The target is a type II toxin-antitoxin system mRNA interferase toxin of the RelE/StbE family, from Labrys.

Target sequence: MQVRWTTPALSDIEHIHAWHKPHSEHDAAKLVSRLRERAESLAALPKQGRPGRVAGTRELTVSGTSYLILYRLRGDYVDLLRVLHTRQQWPLKS

Starting nanobody, numbered sequentially along the chain: QVQLQESGGGLVQPGGSLRLSCAASGTISGLRIMGWYRQAPGKERELVASIGLFIMSMYAESVEGRFTISRDNVKNTLYLQMNSLKPEDTAMYYCRDLRYDSWGQGTQVTVSS

Predicted starting complex, target first:
Amino acid sequence: MQVRWTTPALSDIEHIHAWHKPHSEHDAAKLVSRLRERAESLAALPKQGRPGRVAGTRELTVSGTSYLILYRLRGDYVDLLRVLHTRQQWPLKS
Amino acid sequence: QVQLQESGGGLVQPGGSLRLSCAASGTISGLRIMGWYRQAPGKERELVASIGLFIMSMYAESVEGRFTISRDNVKNTLYLQMNSLKPEDTAMYYCRDLRYDSWGQGTQVTVSS
Repeated sequence: MQVRWTTPALSDIEHIHAWHKPHSEHDAAKLVSRLRERAESLAALPKQGRPGRVAGTRELTVSGTSYLILYRLRGDYVDLLRVLHTRQQWPLKS
Repeated sequence: QVQLQESGGGLVQPGGSLRLSCAASGTISGLRIMGWYRQAPGKERELVASIGLFIMSMYAESVEGRFTISRDNVKNTLYLQMNSLKPEDTAMYYCRDLRYDSWGQGTQVTVSS
């Protein structure tokens, strides 16, 4: 399958990088690289995530981090919807 | 470049609330990842809250559950609702686009009995 990054998912990655960068630019870069690598692994193993909190979605916890990847399988594509902190409320109110 | 004007600071008793505002001008569509920093006298600036374009927010542990960041993209305005204020929240508060290195004058928050 092919992985597609939605604009919200790309923005989430950028936000995660910006949040961690003041503490350690090196650790922020490593975190983002690991999140991208795990998201791209869904091309080969699209069902490795669990069924998500929202029907029709799946969630992949990225071990060693506090983040998960929210995605959807659609035809030959893996659509990356969001990258969320594991403690974040989802779906968002309103 | 974005010009940022902070407001809403003041003197408040412990346990009180304040809402900070940050008006943005000069760039209509440039506000992507916004945050609030604070700096107490003799201390380094600390990132306390940030919000992305798609309303995801992040908080420092010291303010989580007490502070709420929000944005109004129509008004180009960033907000920080501060509840249950403590003396250790006393600082100059700055808003910023986290991708750029420009700072305003800030707004002072003082929590004292």

All structures and binding effects here are computed rather than measured, and they may be mistaken.

The first mutant, M56F/S57P in CDR2, leaves predicted binding about the same. The binder's M56 rests against target L84 and Q88. Phenylalanine keeps both, reaches target L92 and adds a backbone hydrogen bond to target H15. Next door, proline, which has no backbone NH, gives up the backbone hydrogen bond from S57 to target Q88. Gain and loss may cancel, and the starting design remains the running best.

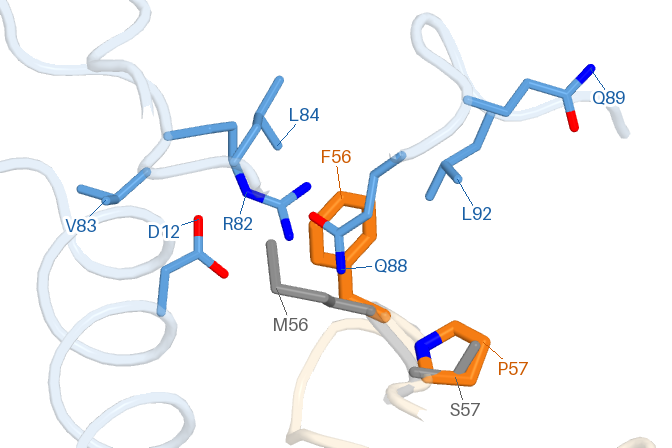
M56F/S57P near target L84, Q88 and L92, with old side chains in gray, new ones in orange and target residues in blue. Here and below, any dashes link polar atoms that lie close in one sampled model; the text counts only contacts that most of the models share.

With G30R in CDR1, the modelled interface is essentially unchanged. Neither glycine nor arginine makes lasting contact with the target, so the new charge has no evident partner. The mutation is not kept.

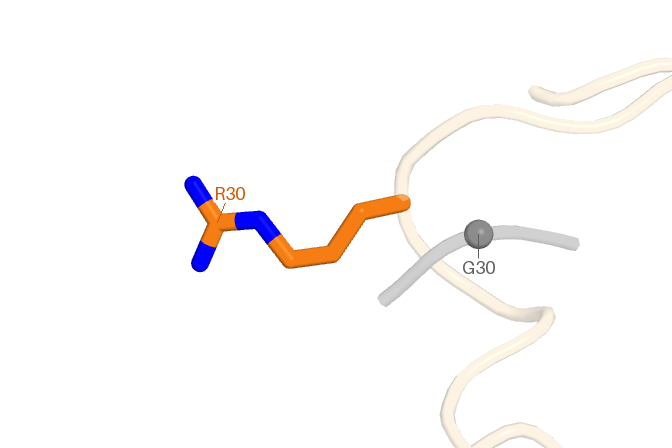
G30R, with the old binder laid onto the new pose and no target residue near enough to draw.

S50N/I55F/M56V, all in CDR2, makes predicted binding far weaker. Originally, S50 hydrogen-bonds to target H15 and sits against target W19, while I55 contacts target L92 and M56 meets target L84 and Q88. The mutant has no reliable pose from which to read new contacts. Asparagine may crowd the space that serine fits, and valine lacks methionine's reach, but these effects cannot be separated.

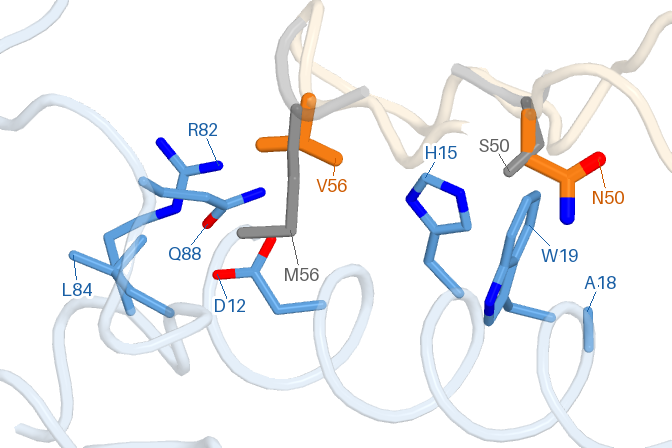
M56V and S50N near target H15, W19, L84 and Q88, with the mutant laid onto the earlier design's pose.

The modelled interface deteriorates with L53F/F54G/L98I. In CDR2, F54 covers target T7, P8 and S11 on a helix, and its backbone hydrogen-bonds to target R82 on a strand. Glycine loses all of this. The new F53 takes over the contacts with P8 and R82, apparently an incomplete substitute. In CDR3, isoleucine only grazes target A18, where leucine sat snugly, and the binder's S57 also loses its bond to target Q88.

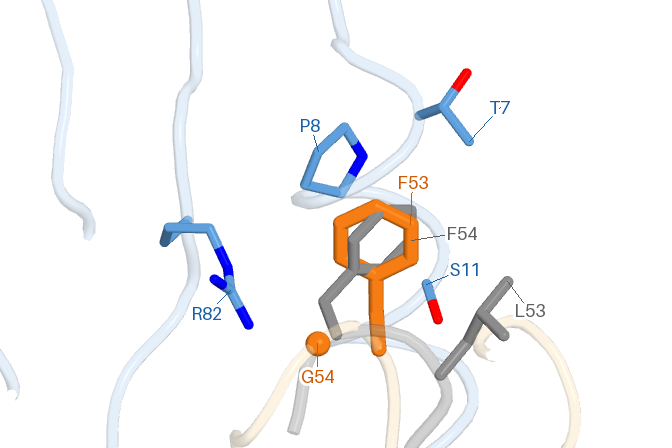
F54G and L53F beside target T7, P8, S11 and R82.

F54S/L98V gives much weaker predicted binding. Serine hydrogen-bonds to target R82 but cannot cover the helix as the ring did, and the shorter valine hardly reaches target A18. The binder's R32 gains a salt bridge to target E14, while its M56 leaves target L84 and its S57 loses the bond to target Q88. The new polar contacts seem a poor exchange for the lost packing.

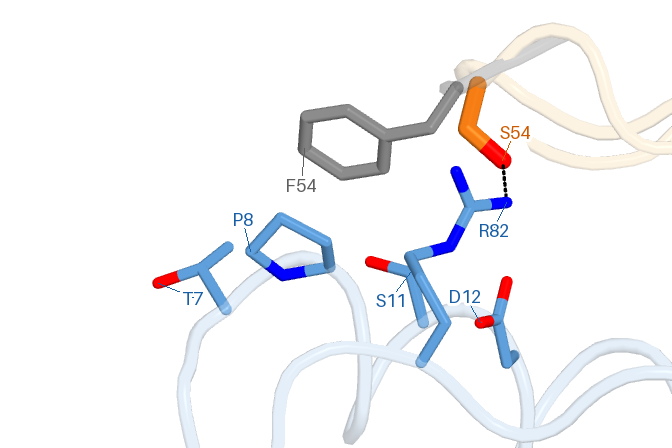
F54S with target T7, P8, S11, D12 and R82.

For I33W/L53V, the modelled interface deteriorates sharply and no dependable pose emerges. I33, in CDR1, lies against target E14 and H15, whereas L53 only brushes target S11. Tryptophan may be too bulky for the spot beside the helix, although it is not tested alone.

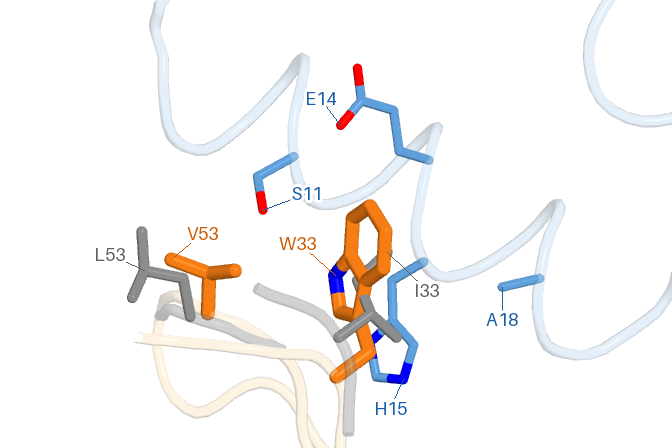
I33W and L53V near target S11, E14, H15 and A18.

S29I/F54Y/S57T strengthens predicted binding. Tyrosine preserves the ring's contacts with target T7, P8 and S11 and the backbone bond to target R82, and threonine preserves the backbone bond to target Q88. Position 29 in CDR1 has no stable contact before or after. What changes is the binder's M56, which now also nestles against target H15 and I16. The conservative substitutions may help the loop settle, but no single one can be credited. All three are carried into the new running best.

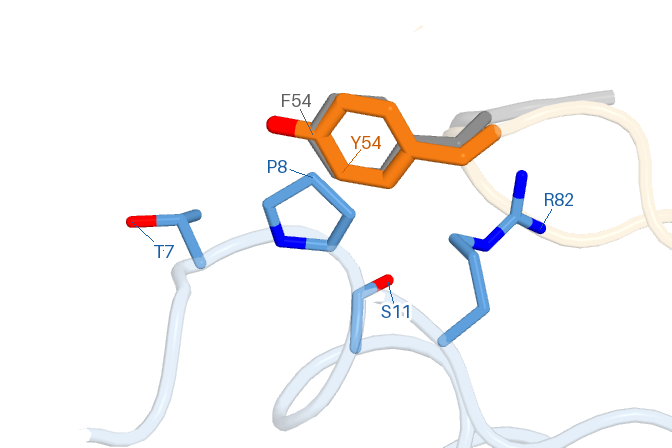
F54Y against target T7, P8, S11 and R82.

Predicted binding hardly moves with L53G. Leucine and glycine both make only glancing contact with target S11, which suggests that this CDR2 side chain contributes little. The running best keeps leucine.

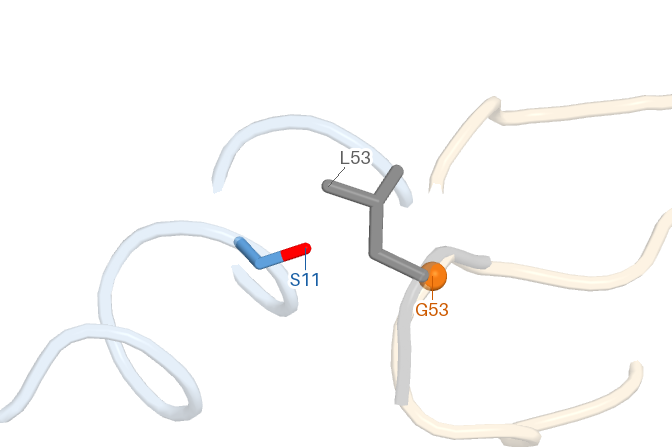
L53G next to target S11.

S50N/G52E/Y59N, within CDR2, causes a large deterioration of the modelled interface, leaving no trustworthy pose. In the running best, both S50 and the backbone of G52 hydrogen-bond to target H15, while Y59 skims target W19. Enlarging two small residues around that histidine plausibly crowds it. Both mutants containing S50N lose their pose, though each carries other mutations too.

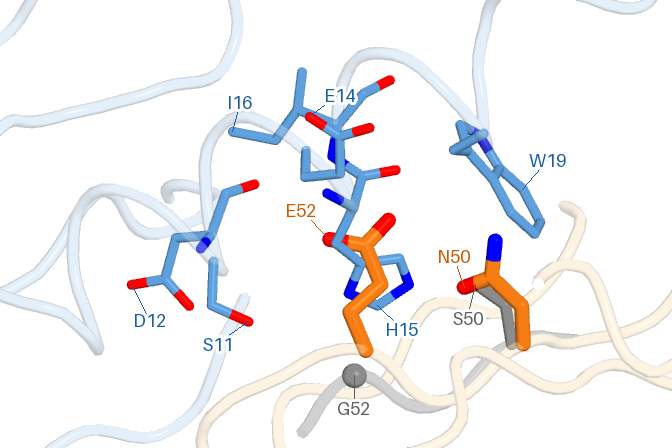
S50N and G52E around target H15 and W19, with the mutant laid onto the earlier design's pose.

The modelled interface improves with L31S/Y100S. These positions, in CDR1 and CDR3 respectively, have no sustained contact with the target in either form, so the contacts do not explain the gain. An indirect effect on loop shape is possible. Both serines join the running best.

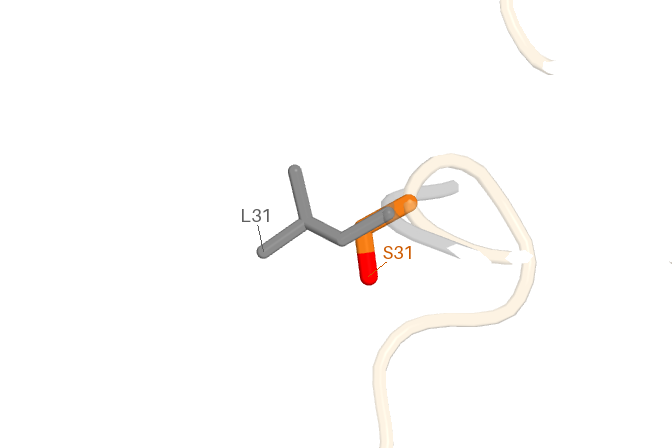
L31S, with no target residue close enough to show.

Predicted binding is far weaker for G30R/M58F/L98F, which cannot be placed confidently on the target. M58, in CDR2, fits against target H15, I16 and W19, and L98 against target A18. G30 is out of contact, and arginine there made little difference earlier. Suspicion therefore falls on the two rigid rings replacing more flexible side chains, singly or together.

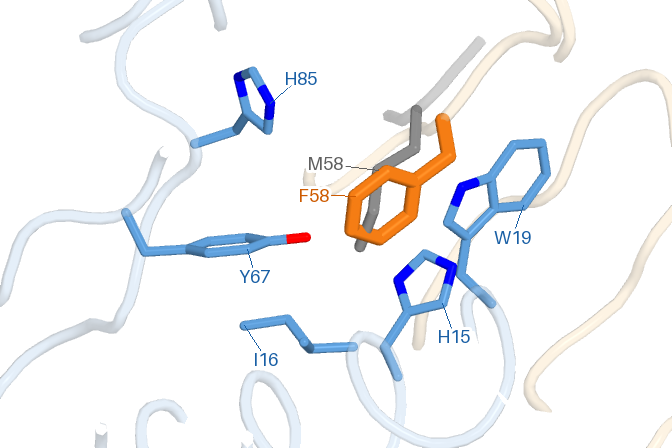
M58F among target H15, I16, W19, Y67 and H85.

I55G makes predicted binding much stronger. By now the isoleucine only grazes target Q88 and L92, and glycine makes similarly faint contact with those two and target R82. Direct contacts thus offer little explanation. Glycine allows backbone angles that a beta-branched residue resists, so it may let CDR2 turn more comfortably between Y54 and M56. This mutant becomes the running best.

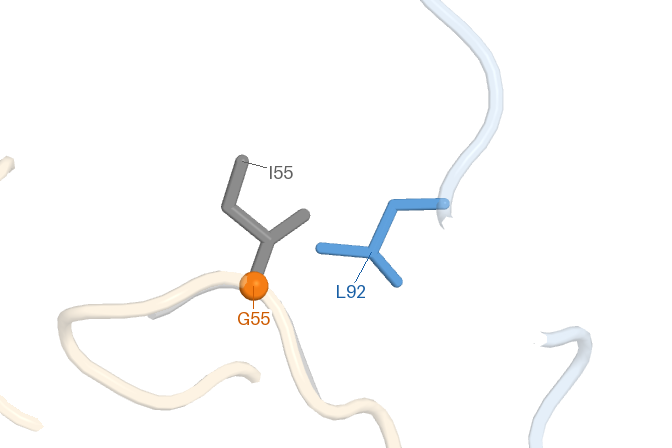
I55G near target L92.

With I51V/G52A/Y54F in CDR2, the modelled interface deteriorates. Position 51 remains marginal to target H15, while the new methyl group at 52 presses on that histidine. Phenylalanine keeps the same partners as tyrosine, and the binder's I33 gains contact with target A18. More contact is not necessarily better: the cost could lie in crowding at 52 or in losing the hydroxyl at 54, but the contacts do not settle it.

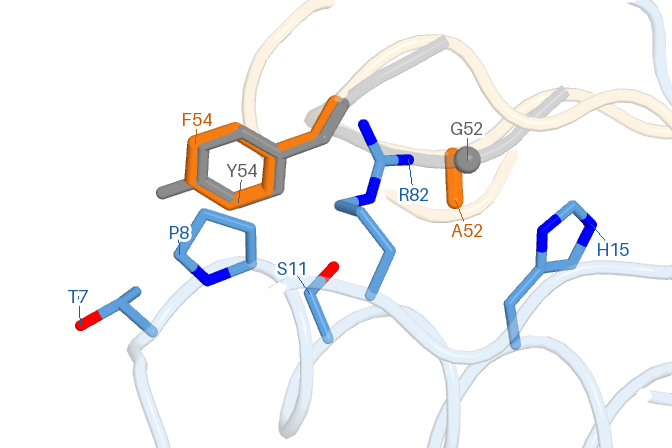
Y54F and G52A with target T7, P8, S11, H15 and R82.

I29L/L53H/L98F weakens predicted binding. Position 29 stays away from the target, histidine at 53 brushes target S11 as leucine did, and phenylalanine at 98 still lies on target A18. With the partners unchanged, the cause is unclear. A pose does survive here, so L98F does not always abolish it.

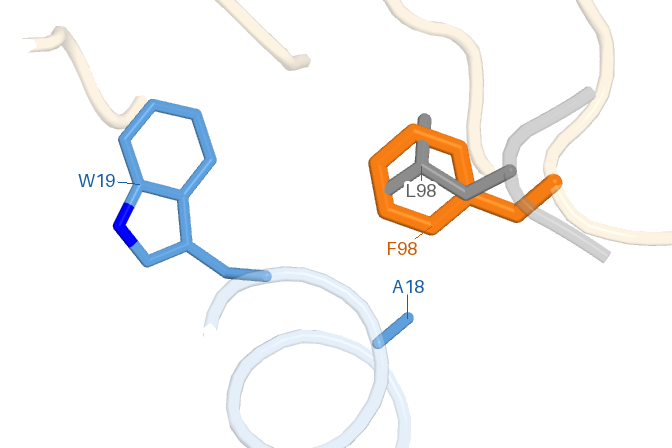
L98F beside target A18 and W19.

L53F on its own also yields weaker predicted binding. The ring sits firmly against target S11, which leucine only skimmed. Since removing this side chain made little difference earlier, the position seems to need no bulk, and a ring against the small polar serine may disturb the loop's fit.

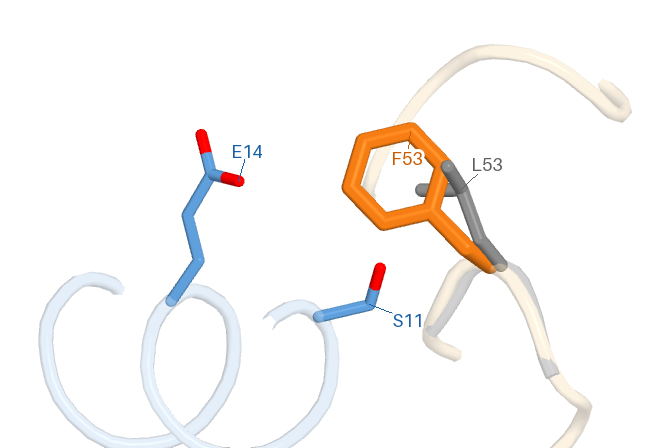
L53F next to target S11 and E14.

The modelled interface deteriorates under M56S/M58Y. In the running best, M56 spans target D12, H15, I16 and L84, linking the helix to a strand. Serine trades all that packing for a hydrogen bond to H15. Tyrosine at 58 retains methionine's partners, target H15, I16, W19, Y67 and H85, so a ring can be accommodated there. The lost packing at 56 is the likelier cause, though it is not isolated.

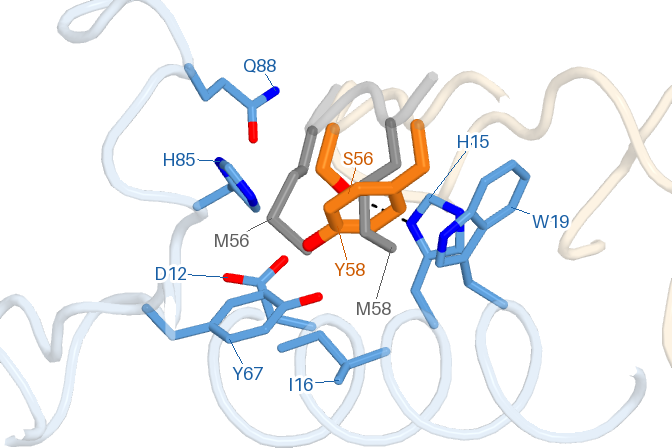
M58Y and M56S among target D12, H15, I16, W19, Y67, H85 and Q88.

Y54D/R99L leaves predicted binding much weaker. Aspartate retains only target P8 among tyrosine's partners and brings a negative charge close to target D12. In CDR3, leucine still touches target E14 but cannot form arginine's salt bridge with it. Both mutations appear to worsen the charge match with this acidic stretch of helix.

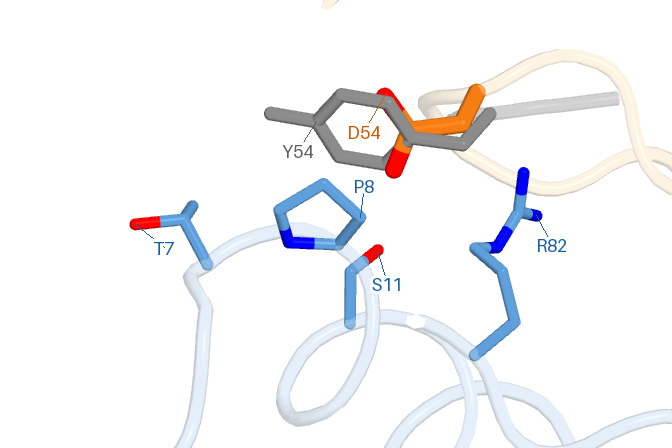
Y54D, from the double mutant, with target T7, P8, S11 and R82.

Y54D alone is enough to make the modelled interface deteriorate severely. Again the aspartate sits near target D12, without the contacts to target T7 and S11 or the backbone bond to target R82. The binder's M56 also slides off target D12, H15 and I16 toward target W90 and L92. The ring therefore seems to hold its neighbour in place as well, although its loss cannot be separated from charge repulsion.

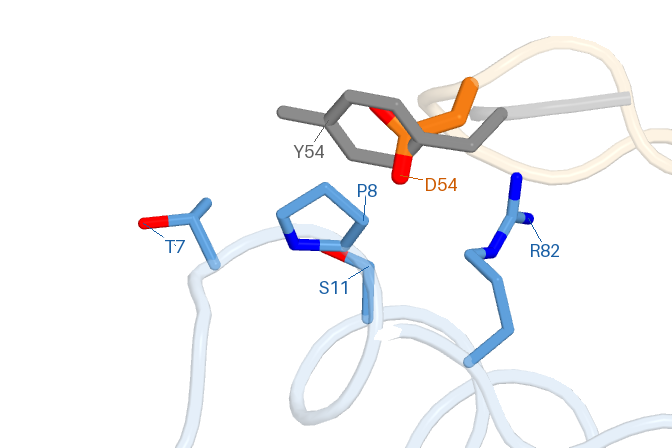
Y54D as a single mutation, with target T7, P8, S11 and R82.

Predicted binding is far weaker with S50A/T57P/R99I, and no credible pose remains. Each mutation removes a group that serves the running best. S50 hydrogen-bonds to target H15, T57 bonds to target Q88 through both backbone and side chain, and R99 pairs with target E14. Losing these polar anchors together plausibly leaves too little to orient the binder, though their individual shares are unknown.

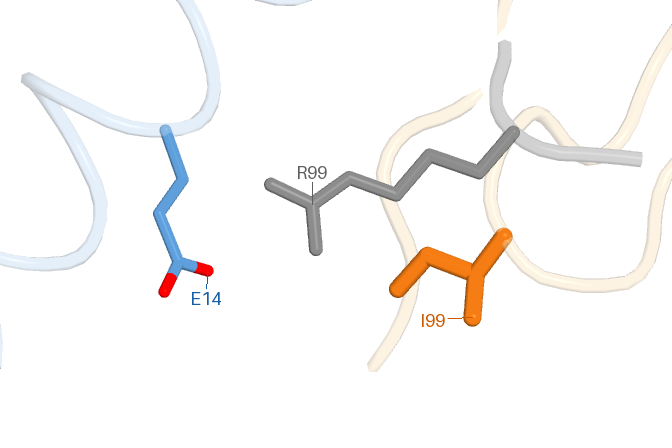
R99I near target E14, with the mutant laid onto the earlier design's pose.

The best design overall is the one reached with I55G, carrying S29I/L31S/F54Y/I55G/S57T/Y100S. Its modelled interface is confident, and its predicted binding is much stronger than that of the starting nanobody.

Final sequence: QVQLQESGGGLVQPGGSLRLSCAASGTIIGSRIMGWYRQAPGKERELVASIGLYGMTMYAESVEGRFTISRDNVKNTLYLQMNSLKPEDTAMYYCRDLRSDSWGQGTQVTVSS

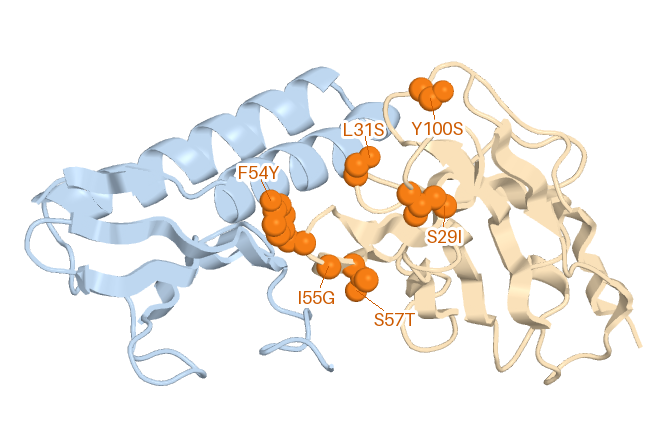
The final complex, with the target in pale blue, the binder in pale orange and side chains that differ from the start as orange spheres.

For this target, the predictions favor a binder whose CDR2 spans the helix around target H15 and the neighbouring strands. Position 54 suits an aromatic ring over target T7, P8 and S11, with its backbone bonded to target R82. Long, flexible methionines at 56 and 58 fill the space around target H15 and I16, the first reaching target L84 and the second target W19, Y67 and H85. The binder's I33, framework L47 and L98 add moderate hydrophobic side chains against target H15, W19 and A18 respectively.

Polar anchors complete the modelled interface: a small hydroxyl at 50 for target H15, threonine at 57 for target Q88, arginine at 99 for target E14, and framework E64, never varied here, for target R87. Glycine is favored at 55, and the best design keeps it at 52 as well. The predictions argue most directly against aspartate at 54 and phenylalanine at 53. With less certainty, because the mutations came in groups, they also discourage small residues at 54 or 56, extra bulk at 33, 50 or 52, and stripping away the polar anchors.